Q: What surface of the target does the binder cover?

A: The target is a PqqD family protein from Hyphomicrobiales, possibly one domain of it. The site spans a small sheet and the neighboring helices and loops, mixing hydrophobic and acidic side chains. All structures and binding effects discussed here are computed, not measured.

Q: The target sequence is: MSVGEDFANSVYSLSEQTSLQALGEDEGGVLLKLESGEIYTINDTACAFLANLDGHRNVRDCIGPILADFDVDEATLLSDLEELVVELEAESLVTKS

The starting minibinder is: SNKKKADEEDDKDRARNKFNKFISKDFFEEVKKALSDNEDDLEEAIKIIVEMLKEEIKKKKKQ

The two are predicted to dock like this:
């Protein structure tokens, strides 16, 4: 199984102390660490992806609505999200199930 | 086809915009105050913080 397929089959959720807040249509969003007050800005595509994380569906199932709404192909989206999730995990903003 | 391809520049359709830690010291103190002042109502605290963040982003775009 390639790295991209392993990521696509993985299940993630936002960490319990993380709040995701959309700033408005086309305004992106933020991740707020409630324990510390630290804030991280993200773009619309990342925000839509993170809003779909529920700890039950895998990444491939979470990106379906994104592929419909954004002008990006699946392979590119998966690669971008894998890089993003590595960074989010390093900051303890998401958790792999 | 007319579908825009993702590339290395500012492509709003790509998820590769790296997220940025927002660390104004003065703003950070306001966030902590909002969390402390509203410890019994997390949703109200978050609403206040989001509104402050929208205003702070406007200020940085002007500067």

The first variant makes the binder replacement K3->P. What happens?

A: Predicted affinity is essentially unchanged. Neither the starting design nor this loop variant has a reliable placement on the target, so the start remains the baseline.

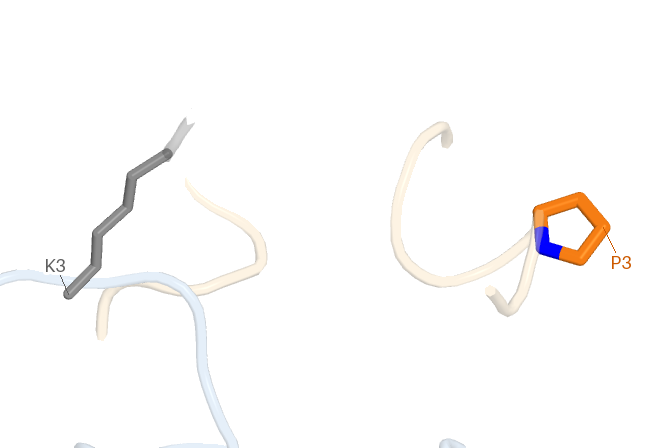
K3->P, with no target residue close enough to draw; close-ups show old side chains in gray, new ones in orange and target residues in blue. Each close-up shows one of several predicted models, with close polar atoms joined by dashes; only those that persist from model to model count as bonds in the text.

Q: What about I23->M, in another loop?

A: The predicted effect is neutral. The methionine finds no consistent partner on the target and is not kept.

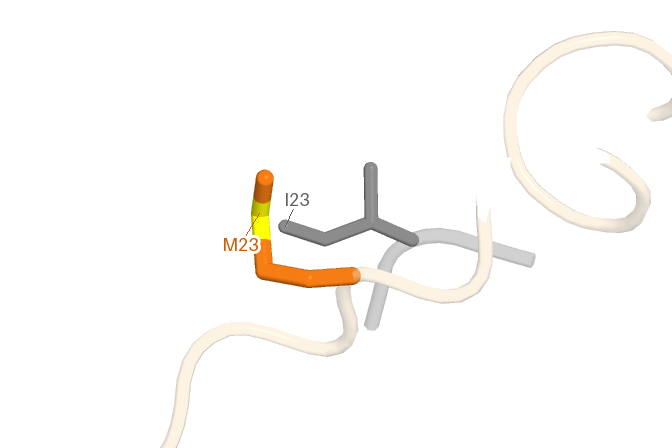
I23->M, with no target residue near enough to draw.

Q: And K21->V, in the binder's strand?

A: It is expected to reduce affinity. Valine removes a positive charge that might suit this acidic target, but with both placements uncertain, no contact explains the loss.

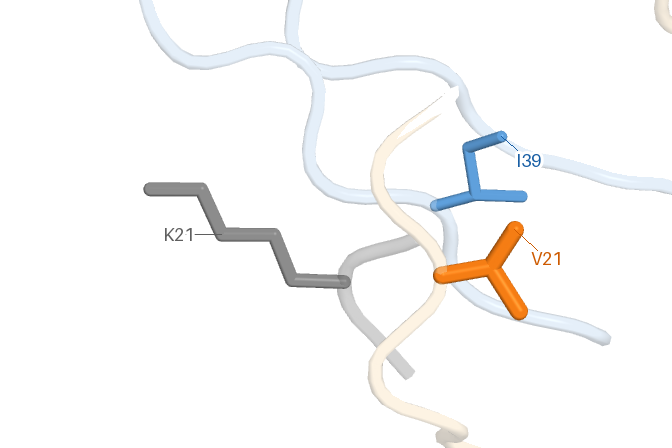
K21->V, with target I39.

Q: How do A15->Y, F22->M and K54->Y fare together?

A: The variant is predicted to bind more weakly. These replacements, in the first helix, strand and third helix, leave the placement unresolved, and none can be singled out.

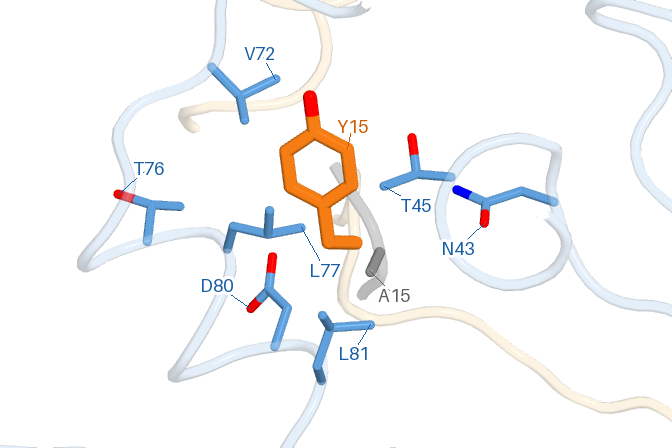
A15->Y, with target residues including N43, T45, D80 and L81.

Q: What does F19->W do?

A: It leaves predicted binding about the same. A larger aromatic ring in this loop does not settle the binder onto the target.

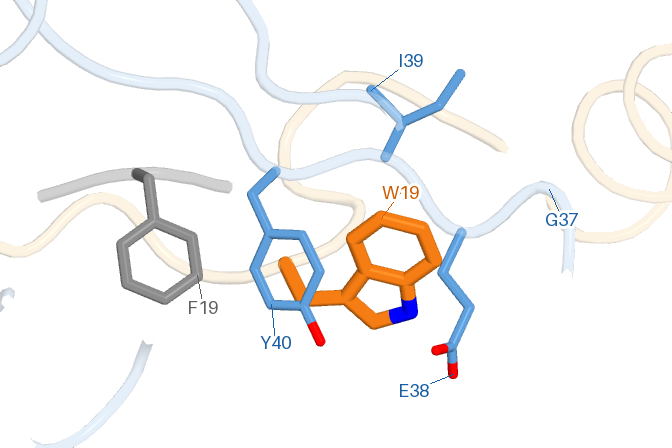
F19->W, with target G37, E38, I39 and Y40.

Q: And F19->W with I46->L and K54->Q?

A: The predicted effect is negative. Tryptophan alone is neutral, which casts suspicion on the third-helix replacements or the combination, though there is no dependable interface to inspect. The baseline is still the start.

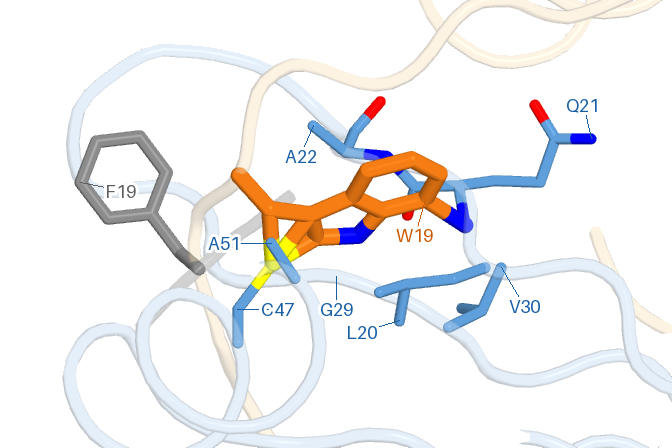
F19->W, with target residues including L20, Q21, A22 and V30.

Q: What comes of I23->M, F28->T and L53->A?

A: They are expected to enhance affinity, and all three enter the baseline. The binder now has a defined placement: T28, in its second helix, grazes target S36 and G37, while A53, in the third, lightly meets target V30. M23 still lacks a consistent partner. Trimming two bulky side chains may let the helices settle against the sheet, but neither is tested alone.

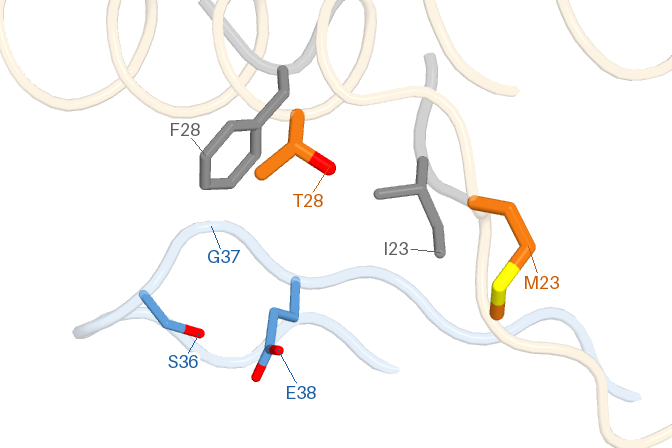
F28->T and I23->M, with target S36, G37 and E38.

Q: What about K4->R with F19->M, both in loops?

A: This variant is predicted to bind more tightly and becomes the baseline. Where K4 has no lasting contact, R4 forms salt bridges with target D26 and D44, rests against F70 and makes backbone hydrogen bonds with D69 and D71. Arginine's broad charged group is well suited to bridging acids.

Binder F19 lies against target Y40, L84, E87, L88, E91 and L93; the flexible M19 keeps Y40, E87 and L88 and adds I42. Binder D7 also gains hydrogen bonds to target N43 and T45, while binder R14 loses one to N43. The credit belongs to the pair.

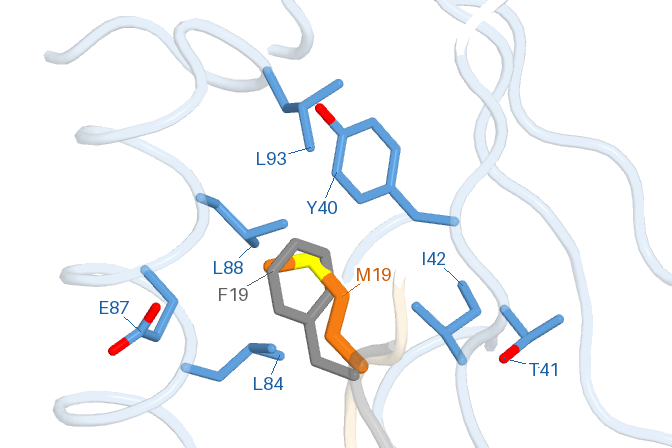
F19->M, with target residues including Y40, I42, E87 and L88.

Q: How does the combination R4->A, N20->S and T28->S do?

A: It is expected to reduce affinity. A4 loses all of the arginine's contacts, the binder shifts, and its K3 lets go of target L67, D69 and F70. S20 keeps the backbone pairing with target T41 but loses another hydrogen bond there, and S28 skims only G37. Losing the arginine is a plausible cause, though it is not isolated.

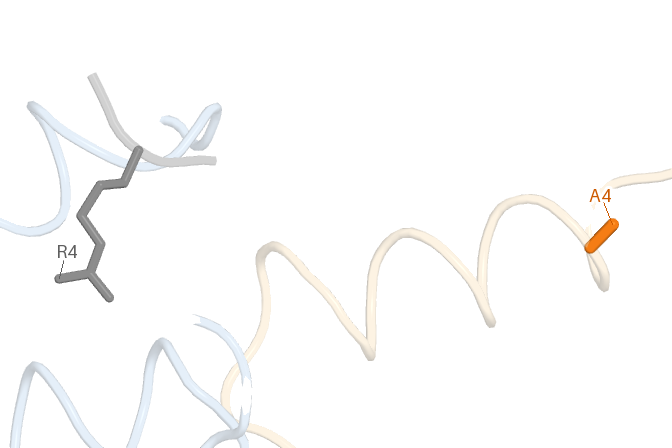
R4->A, with no target residue close enough to draw.

Q: And D7->E, R14->E and K54->R?

A: Predicted binding is weaker. The longer E7 loses aspartate's hydrogen bonds to target N43 and T45. E14 trades faint contact with target T76 and D80 for faint contact with N43, and adds negative charge near an acidic surface. R54 stays against target L23 and gains a hydrogen bond to its backbone, apparently too little to compensate.

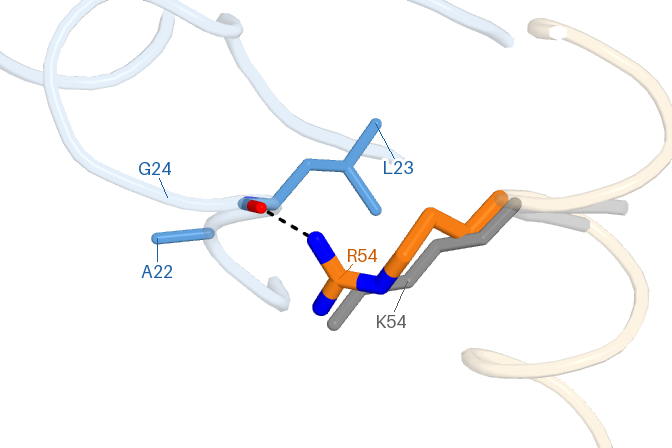
K54->R, with target A22, L23 and G24.

Q: What does I57->T do in the third helix?

A: Its predicted effect is negative. Isoleucine sits against target T41, whereas the smaller, polar threonine only brushes L23. Binder D7 also loses its bond to target T45. Hydrophobic bulk seems useful here.

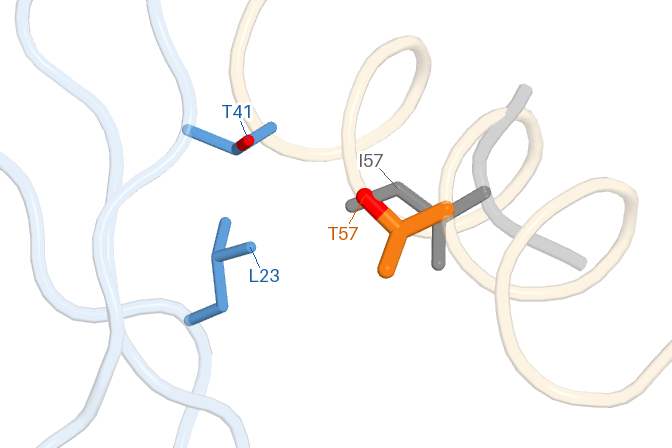
I57->T, with target L23 and T41.

Q: What about K21->W with V50->S?

A: The variant is predicted to bind far more weakly and has no reliable placement. In the baseline, K21 lies along target Y40 and forms a salt bridge with E38, while V50 rests on target Q21. Removing the charge, the nonpolar contact or both could be responsible.

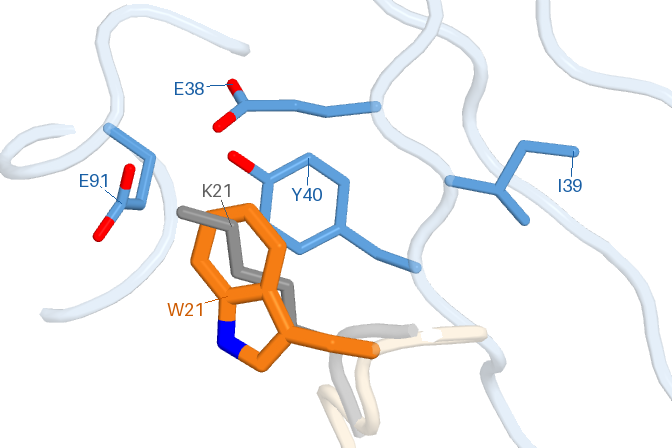
K21->W, with target E38, I39, Y40 and E91.

Q: And F22->K, in the strand?

A: It is expected to enhance affinity and joins the baseline. F22 pairs its backbone with target I39 and lies against I39 and T41. K22 instead contacts Y40 and forms a salt bridge with E38, the role previously held by K21. Binder K21 now pairs with target T41, and binder M23 pairs with and covers I39.

This suggests that the strand slides by one residue, letting lysine meet the acid and methionine the hydrophobic side chain. The predicted gain comes despite lost contacts from binder A6 and D7.

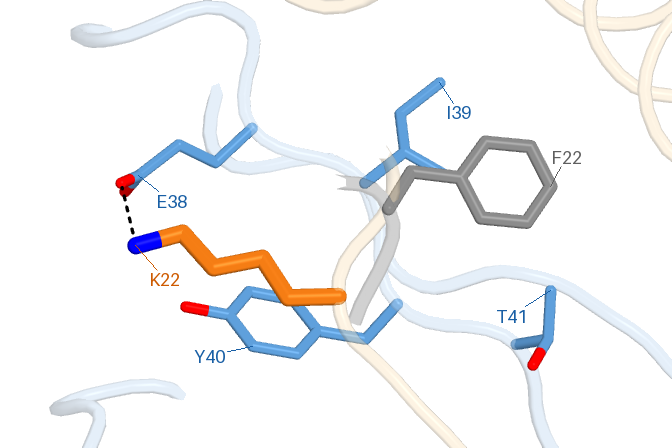
F22->K, with target E38, I39, Y40 and T41.

Q: How do K5->L, A15->L and V31->K fare?

A: They are expected to reduce affinity greatly, and the placement becomes uncertain. In the baseline, K5 grazes target F70, A15 sits against D80, and V31 covers G37 and I39. Leucine might crowd the acid, or lysine might fit poorly on the nonpolar patch, but the causes cannot be separated.

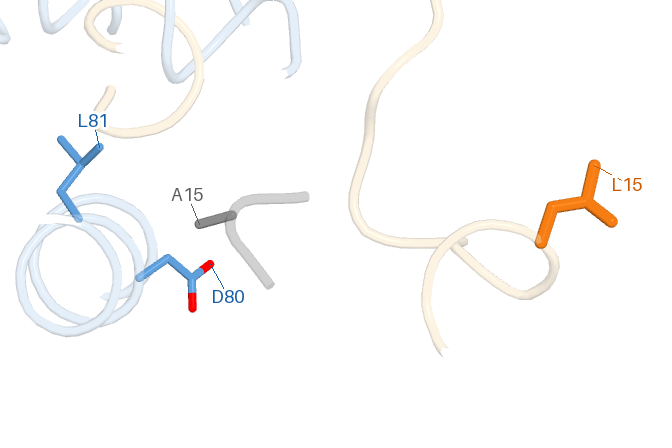
A15->L, with target D80 and L81.

Q: What does A15->G do on its own?

A: Predicted affinity holds about level. Glycine gives up the contact with target D80, while binder K3 gains A68 and binder D7 regains N43 and T45. These changes may offset one another. The baseline keeps alanine.

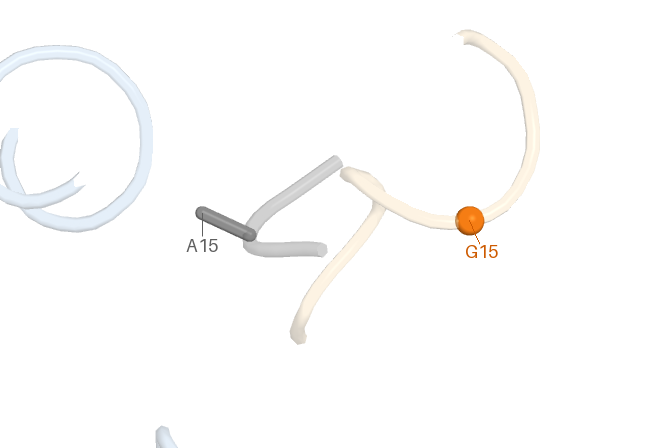
A15->G, with no target residue near enough to draw.

Q: What about N20->I, in the strand?

A: The predicted effect is positive, and this becomes the baseline. Asparagine contributes a backbone pairing with target T41, whereas isoleucine nestles against Y40, I42, L84 and E87. A branched, nonpolar side chain plausibly suits this largely hydrophobic hollow between sheet and helix.

Binder M19 now contacts target N43 and T45, taking over the backbone pairing with N43 from binder K18. Binder V31 loses its contact with target I39.

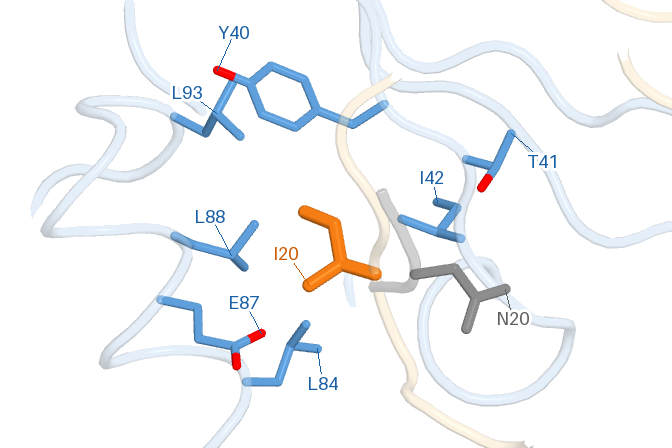
N20->I, with target residues including Y40, I42, L84 and E87.

Q: And N2->P, near the binder's amino terminus?

A: No real change in affinity is predicted. Neither residue engages the target consistently, and the baseline stands.

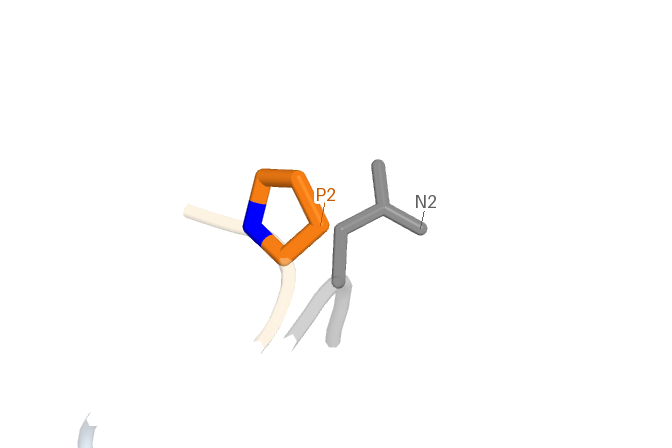
N2->P, with no target residue close enough to draw.

Q: What about N2->P together with A15->Q?

A: The predicted effect is neutral, so neither is kept. Both positions lack lasting target contacts before and after. Binder R4 loses its salt bridges to target D26 and D44 and its contact with F70 at no evident cost, which cautions against treating those interactions as essential.

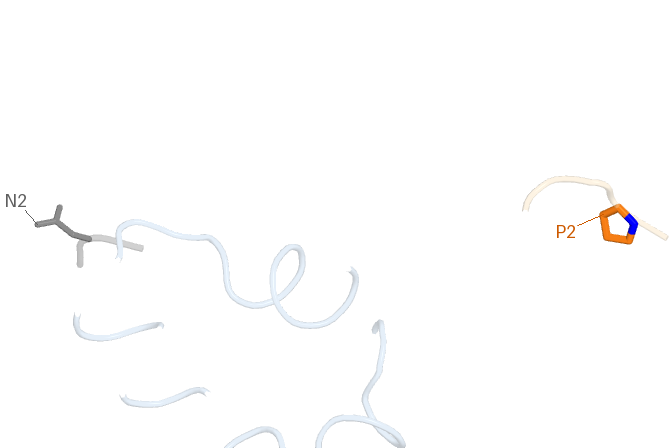
N2->P in the paired variant, with no target residue near enough to draw.

Q: Which design is best overall?

A: The one carrying K4->R, F19->M, N20->I, F22->K, I23->M, F28->T and L53->A. It is predicted to bind far more tightly than the start, with a confidently modelled interface.

Its sequence is: SNKRKADEEDDKDRARNKMIKKMSKDFTEEVKKALSDNEDDLEEAIKIIVEMAKEEIKKKKKQ

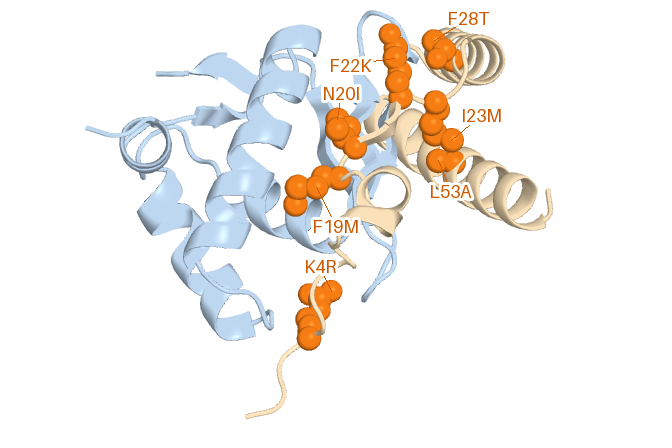
The final complex, with the target pale blue, the binder pale orange and side chains that differ from the start as orange spheres.

Q: What does this target want from a binder?

A: The predictions favor a strand that pairs with the target backbone at I39, T41 and N43, through binder M23, K21 and M19. Along it, they favor a branched hydrophobic residue at 20 for the hollow by Y40, I42 and L84, and lysine at 22 for E38 and E91. Methionine at 19 lies against target A46, L81 and L84, and methionine at 23 covers I39.

Around the strand, they favor hydrophobic bulk at binder 57 against target T41. Less certain, because the evidence comes from combined replacements, are arginine at 4 near the acidic D26, D44 and D69, aspartate at 7 for N43 and T45, and smaller side chains at 28 and 53.

They argue against shrinking binder I57 to threonine and, more tentatively, against bulky hydrophobics at 15 or 21, charge at 31, serine at 50 and extra negative charge facing this acidic surface.